Client: The target is the bacterial ferritin-like metal-binding protein YciE: MKLVTLKSLYIDELDDLHSAETQMIVALPRLARAARNPDLKAAFQNHLDETYNHLRRLELIFEDLEVVPGNEVCEATEGLIAEAEEMIHAYGDPDVRDVALIACAQRVEHYEIAAYGSARSFAKHLGFDRHVQLLQKTIEEEGAADKALTHIADGGWFTSGLNWEAARK

The starting design is this 84-residue minibinder: DEVERLLREILRDFVKVLRSSDFSSDREFFKLIKGFFYKLMGKFRRKFSDGGSSSEKDKALRAFYKFYYRFYVEFKKYRRERRQ

Computed backbone of the complex, before any changes:
């Protein structure tokens, strides 16, 4: 990889995000199947639906740039998903496994929040205002997904949360 | 319909490539599937070049990504068979 311009770095970041989102399309159904808590299953399924929208927004950006996504695979997401796969197949208490699945999923979401934030900043400095709006919407969706998982893990006003229940075991 | 027919055709071609090649990792899947994405988009451009709307392109993209997991399942199936 040769970094000559901010635009080339921007395109590389978008390509990395495209890879990350496509990896999540295959991971989220498996996470949902492994999850035992029904709220957690629903959260993974809802995030899958949002991931389709994230990819659509990336494709609009690539189309506007007249660029196709590169051939590279996001290594960071690959590693984070591999850790989630270990938890999916882990023997033991299903409630503790659900907590582990949440932690794994949140790490992917925080990776994407950081990467989309960088991409948005690059887009802003390059004058791609429409891209900034598209990327910002995805950042907001990733943040909402993260908050939903935290709510399931720690509990809300009327629930004890999965972390609390797992700790009592 | 036409998007689903094209996706099934592309899935058939994908399975043929798996049978003729030595793929061993998820990384190889993600590299391979990109080529089939461009094949789909090329077919869409030829079919809808004069009257295609962004809405129909969006529908095709969404359908492709919903089919994406089925491509992955086929890949995992053939990888297991080759590991013996």
């Amino acid at each position: 990889m040769k970094l000559v311009t901010l635009k080339s770095l921007y395109i590389d970041e978008l390509d990395d995000l495209h890879s990350a989102e496509t990896q999540m399309i295959v991971a989220l159904p498996r996470l949902a199947r492994a999850a035992r808590n029904p709220d957690l299953k629903a959260a993974f399924q809802n995030h899958l639906d949002e991931t389709y929208n994230h990819l659509r927004r990336l494709e609009l950006i690539f189309e506007d740039l007249e660029v196709v996504p590169g051939n590279e695979v996001c290594e960071a997401t690959e590693g984070l998903i591999a850790e989630a796969e270990e938890m999916i197949h882990a023997y033991g208490d299903p409630d503790v496994r659900d907590v582990a699945l949440i932690a794994c999923a949140q790490r992917v979401e925080h990776y994407e929040i950081a990467a989309y934030g960088s991409a948005r900043s690059f887009a802003k400095h390059l004058g791609f205002d429409r891209h900034v709006q598209l990327l910002q919407k995805t950042i907001e969706e990733e943040g909402a997904a993260d908050k939903a998982l935290t709510h399931i893990a720690d509990g809300g006003w009327f629930t004890s949360g999965l972390n609390w229940e797992a700790a009592r075991k | 319909d036409e998007v689903e027919r094209l996706l099934r055709e592309i899935l058939r071609d994908f399975v043929k490539v798996l049978r003729s090649s030595d793929f061993s990792s998820d990384r190889e899947f993600f590299k391979l599937i990109k080529g089939f994405f461009y094949k789909l988009m090329g077919k869409f451009r030829r079919k809808f070049s004069d009257g295609g709307s962004s809405s129909e392109k969006d529908k095709a993209l969404r359908a492709f990504y919903k089919f994406y997991y089925r491509f992955y399942v086929e890949f995992k199936k053939y990888r297991r068979e080759r590991r013996q």

Consultant: All structures and binding effects here are model predictions, not experimental measurements.

Client: The first variant is p.Phe30Met. In binder helix 2, Phe30 rests against the target's Thr22, Gln23 and Val26. How does methionine fare?

Consultant: It is computed to be strongly unfavorable, with no reliable binding pose. A flexible chain probably covers this helical surface less well than a flat ring. The starting design remains the baseline.

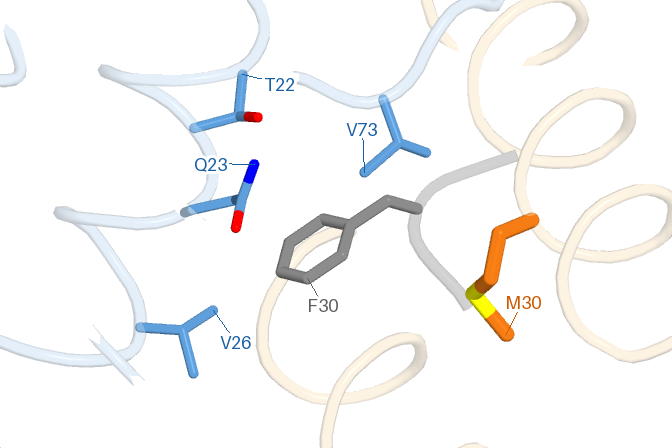
The p.Phe30Met site, with the old side chain gray, the new one orange, and target Thr22, Gln23, Val26 and Val73 blue. Here and below, any dashes link polar atoms that lie close in one sampled model; a bond that most other predictions lack is treated as absent in the text.

Client: What about p.Lys34Gln/p.Tyr68Phe? Binder Lys34 hydrogen-bonds to the backbone of target Gly70, while Tyr68, in binder helix 3, lies against target Thr22, Ile25 and Val26.

Consultant: The pair is far inferior by the score, and the binder cannot be placed with confidence. A charge and a hydroxyl disappear together, so this variant cannot separate their effects.

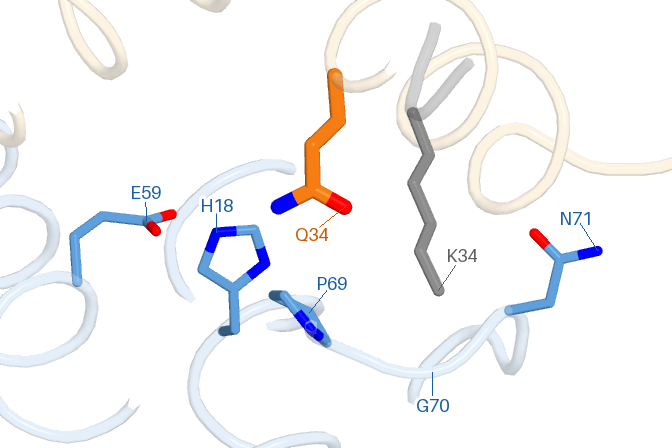
The p.Lys34Gln substitution overlaid on the baseline pose, near target Pro69, Gly70 and Asn71.

Client: And p.Arg27Met/p.Tyr38Pro? Binder Arg27 touches target Val73 and forms salt bridges with Glu75 and Glu78. Binder Tyr38 meets the target loop at Val68 and Pro69.

Consultant: This is computed to be highly unfavorable, and no dependable complex emerges. Methionine cannot form salt bridges, and proline may distort helix 2. Either could be responsible.

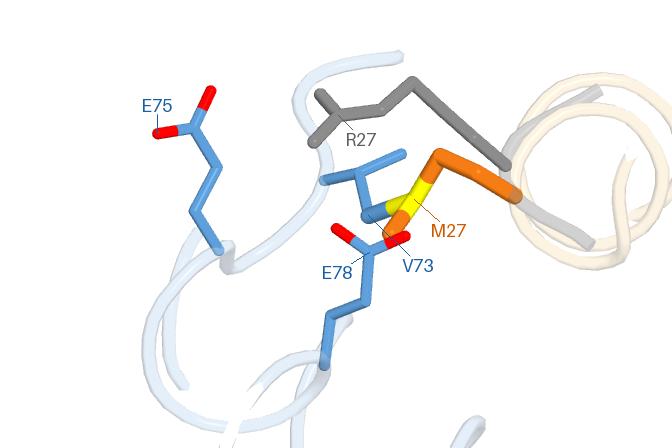
The p.Arg27Met substitution beside target Val73, Glu75 and Glu78.

Client: How does p.Arg62Tyr/p.Tyr72Glu do? In helix 3, binder Arg62 contacts target Tyr52 and hydrogen-bonds to Asn53. Binder Tyr72 leans on target Val26 and Arg30, hydrogen-bonding to the latter.

Consultant: By the score it is inferior, and its pose is uncertain. Glutamate might pair with target Arg30 but sacrifices aromatic packing, while tyrosine may fit poorly at binder position 62.

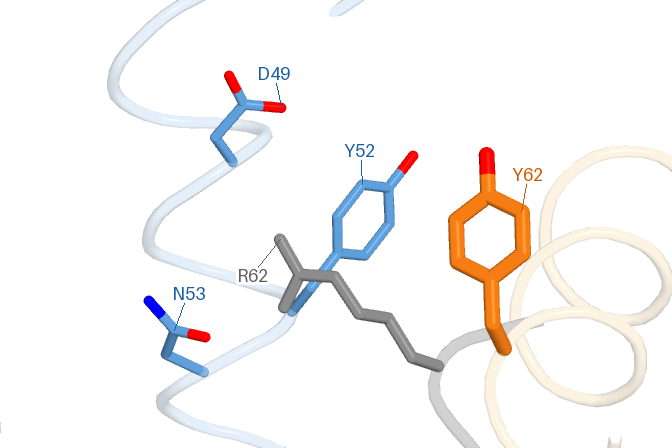
The p.Arg62Tyr substitution overlaid on the baseline pose, with target Asp49, Tyr52 and Asn53.

Client: Binder Asp58, also in helix 3, sits against target Arg56. What does p.Asp58Glu do?

Consultant: It is computed to be about neutral and is not kept. The longer Glu58 forms a salt bridge with target Arg56, but binder Lys34 rearranges its loop contacts and binder Tyr72 stops packing against target Arg30. Gains and losses may cancel.

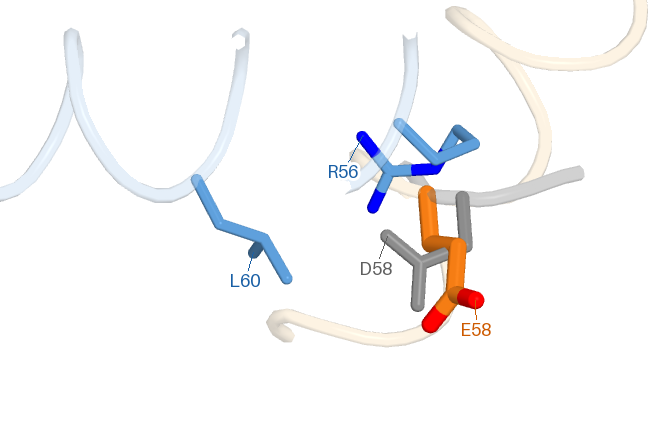
The p.Asp58Glu substitution beside target Arg56 and Leu60.

Client: What happens with p.Tyr68Lys, which replaces the ring lying on target Thr22, Ile25 and Val26?

Consultant: The variant is far inferior by the score, with no convincing pose. This largely nonpolar patch probably offers little compensation for burying a charge.

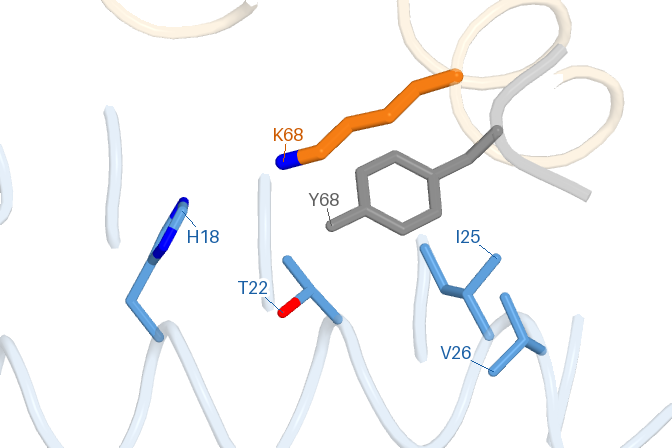
The p.Tyr68Lys substitution overlaid on the baseline pose, with target His18, Thr22, Ile25 and Val26.

Client: And p.Lys34Glu, at the helix 2 residue that bonds to the backbone of target Gly70?

Consultant: The charge reversal is computed to be very unfavorable, leaving the binding mode unresolved. Lysine can donate a hydrogen bond to a backbone carbonyl, whereas glutamate would likely repel that oxygen.

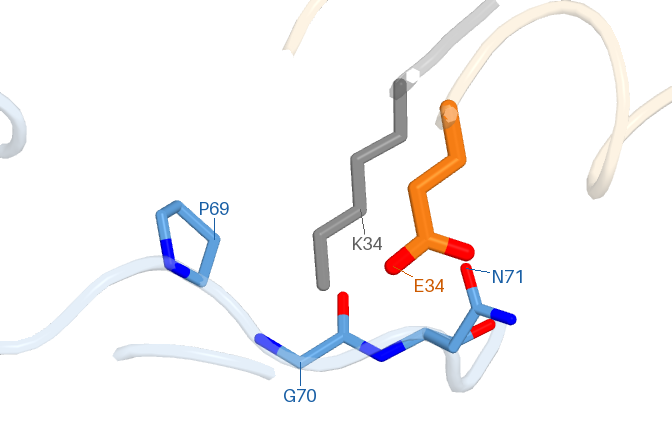
The p.Lys34Glu substitution overlaid on the baseline pose, near target Pro69, Gly70 and Asn71.

Client: How about p.Phe30Ile, where the ring covers target Thr22, Gln23 and Val26?

Consultant: It is much inferior by the score and lacks a trustworthy pose. Taken with methionine, this suggests that hydrophobicity alone is insufficient and the ring's shape matters.

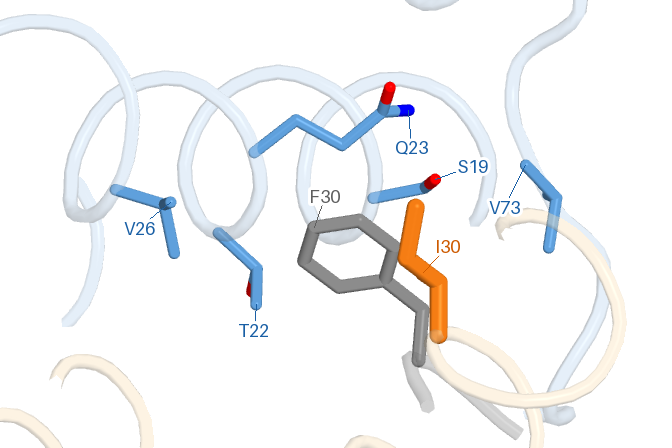
The p.Phe30Ile substitution among target Ser19, Thr22, Gln23, Val26 and Val73.

Client: Leu61, in binder helix 3, has no consistent target contact. What comes of p.Leu61Val?

Consultant: It is computed to be favorable and becomes the baseline. Val61 now packs against target Arg56, although the salt bridge from binder Lys57 to target Glu63 is lost. The shorter side chain may let the helices settle together more comfortably.

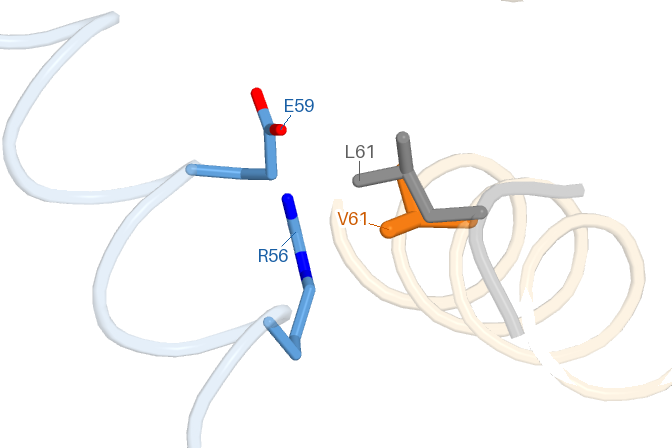
The p.Leu61Val substitution beside target Arg56 and Glu59.

Client: On that baseline, what about p.Ala60Ser/p.Tyr68Phe? Binder Ala60 makes no lasting target contact, and Tyr68 still covers target Thr22, Ile25 and Val26.

Consultant: Together they are computed to be strongly unfavorable, with no reliable placement. Serine could weaken helix 3, or the tyrosine hydroxyl could matter.

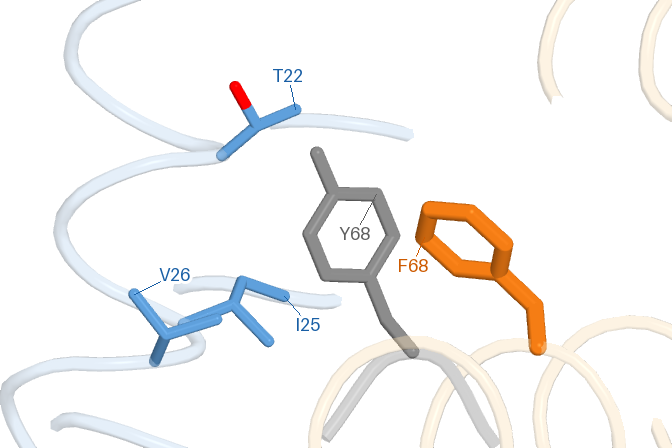
The p.Tyr68Phe substitution overlaid on the baseline pose, with target Thr22, Ile25 and Val26.

Client: What does p.Arg62Ser do? The arginine currently hydrogen-bonds to target Asn53.

Consultant: This variant is superior by the score, so Ser62 joins Val61 in the baseline. Serine only grazes target Arg56, but binder Lys57 regains its salt bridge with target Glu63. Binder Val61 and Tyr65 gain packing against target Glu59, while Tyr65 leaves target Tyr52. Removing a long, positive side chain near target Arg56 may relieve crowding or repulsion.

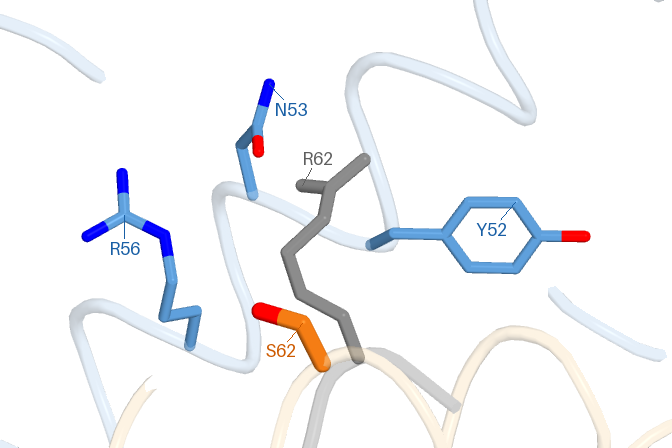
The p.Arg62Ser substitution beside target Tyr52, Asn53 and Arg56.

Client: And p.Lys57Ala, at the helix 3 lysine paired with target Glu63?

Consultant: It is computed to be highly unfavorable, and the pose becomes uncertain. Losing the charge is a plausible cause. However, p.Leu61Val gained despite losing that bridge, so lysine's broader attraction to this acidic area may matter more than the specific pairing.

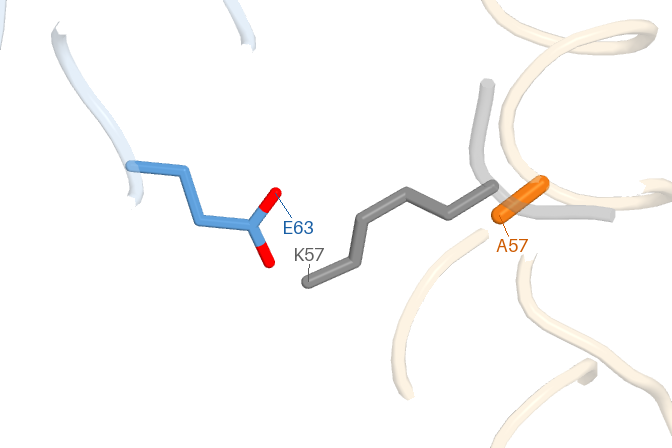
The p.Lys57Ala substitution overlaid on the baseline pose, near target Glu63.

Client: How does p.Tyr72Asp fare? That tyrosine touches target Val26 and hydrogen-bonds to Arg30.

Consultant: By the score it is far inferior, with no well-defined complex. Aspartate is probably too short and polar to cover target Val26, despite the positive charge nearby.

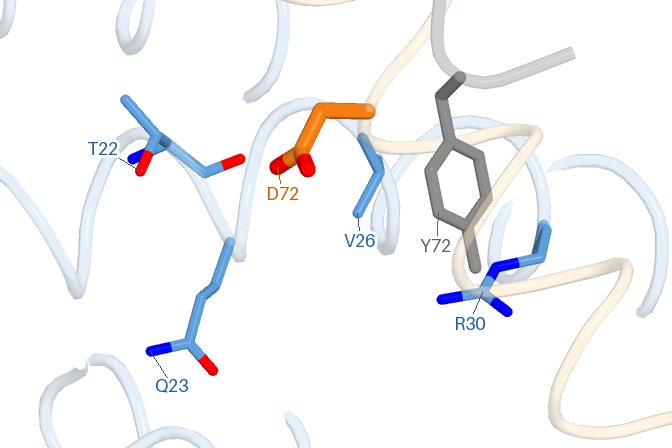
The p.Tyr72Asp substitution overlaid on the baseline pose, with target Thr22, Gln23, Val26 and Arg30.

Client: What about p.Tyr68Leu, at the contact with target Thr22, Ile25 and Val26?

Consultant: Leucine is computed to be very unfavorable and gives no dependable pose. Although nonpolar, it presumably lacks tyrosine's reach and shape.

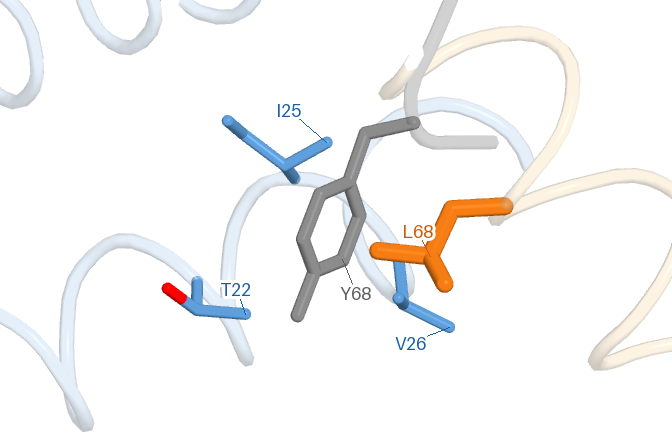
The p.Tyr68Leu substitution beside target Thr22, Ile25 and Val26.

Client: And p.Arg27Leu/p.Phe29Tyr, in helix 2? Binder Arg27 now contacts target Val73 and forms a salt bridge with Glu78, while binder Phe29 just brushes target Val26.

Consultant: The combination is far inferior by the score, and its placement is unresolved. Both variants replacing Arg27 fare poorly, which suggests its charge matters, but neither isolates it.

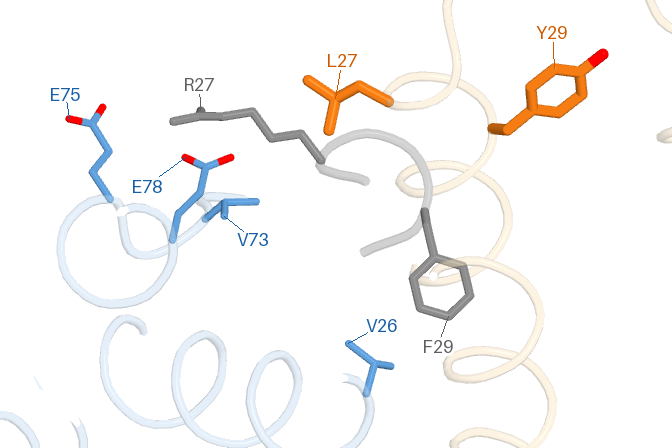
The p.Arg27Leu/p.Phe29Tyr substitutions overlaid on the baseline pose, with target Val26, Val73, Glu75 and Glu78.

Client: What happens with p.Gly52Met/p.Asp58Glu? Gly52, in a binder loop, has no regular target contact. Binder Asp58 now both packs against target Arg56 and forms a salt bridge with it.

Consultant: The pair is computed to be favorable, and both enter the baseline. Glu58 keeps the salt bridge and reaches target Leu60, while Met52 makes no persistent contact. The extra reach may help, but p.Asp58Glu alone was neutral in the starting design, so neither substitution can take sole credit.

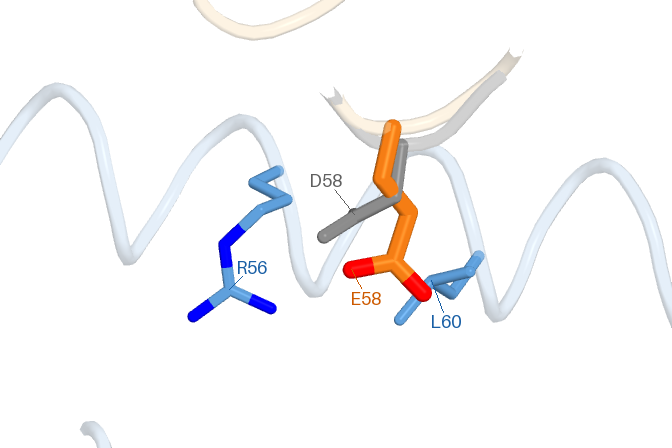
The p.Asp58Glu substitution with target Arg56 and Leu60.

Client: Binder Ser62 only skims target Arg56. How does p.Ser62Lys do?

Consultant: It is inferior by the score, so serine stays. Lys62 hydrogen-bonds to target Asn53, as arginine did. That bond apparently fails to repay the cost of a long, positive side chain near target Arg56.

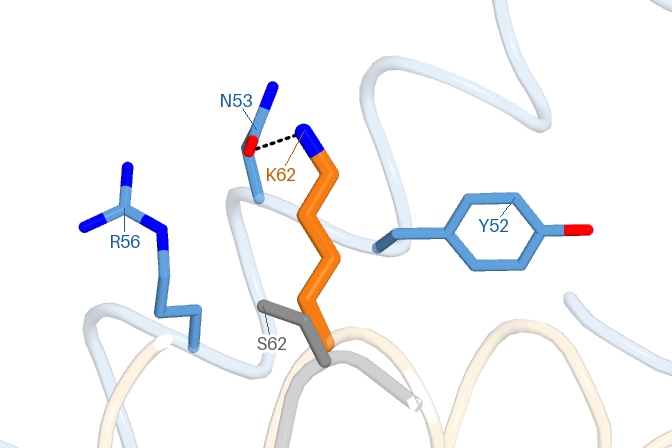
The p.Ser62Lys substitution beside target Tyr52, Asn53 and Arg56.

Client: What about p.Tyr68Phe alone, where tyrosine meets target Thr22, Ile25 and Val26?

Consultant: It is computed to be strongly unfavorable, with no credible pose. Only the hydroxyl is removed, and the contacts do not explain its importance, since it has no modelled hydrogen bond to the target. This substitution could account for the results of both earlier pairs containing it.

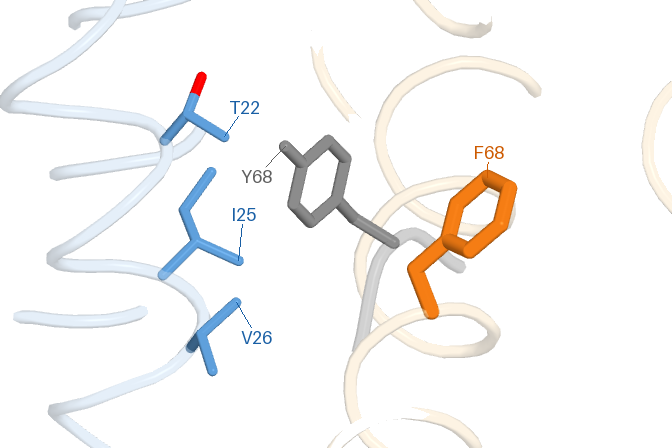
The p.Tyr68Phe substitution beside target Thr22, Ile25 and Val26.

Client: Which design is best overall?

Consultant: The one carrying p.Gly52Met/p.Asp58Glu/p.Leu61Val/p.Arg62Ser. It is far superior to the start by the score, and its interface is predicted with confidence: DEVERLLREILRDFVKVLRSSDFSSDREFFKLIKGFFYKLMGKFRRKFSDGMSSSEKEKAVSAFYKFYYRFYVEFKKYRRERRQ

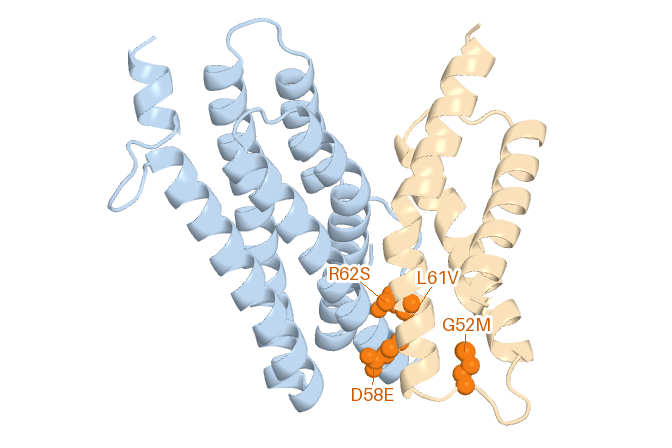
The final complex, with the target pale blue, the binder pale orange, and side chains that differ from the start as orange spheres.

Client: What does this target want from a binder?

Consultant: The predictions favor aromatic side chains around target Val26: phenylalanine at binder position 30 and tyrosines at 68 and 72. Binder Tyr69 shares that patch, and Tyr65 hydrogen-bonds to target His18 and Glu59, though neither was varied. Around this core they favor binder Lys34 at the backbone of target Gly70, Lys57 near target Glu63, an acidic residue at 58 facing target Arg56 and, less certainly, Arg27 by target Glu78. Compact valine and serine are preferred at binder positions 61 and 62.

On the binder, the predictions argue against aliphatic replacements at 30, acids at 34 or 72, alanine at 57, long positive side chains at 62, and replacing Tyr68, even with phenylalanine.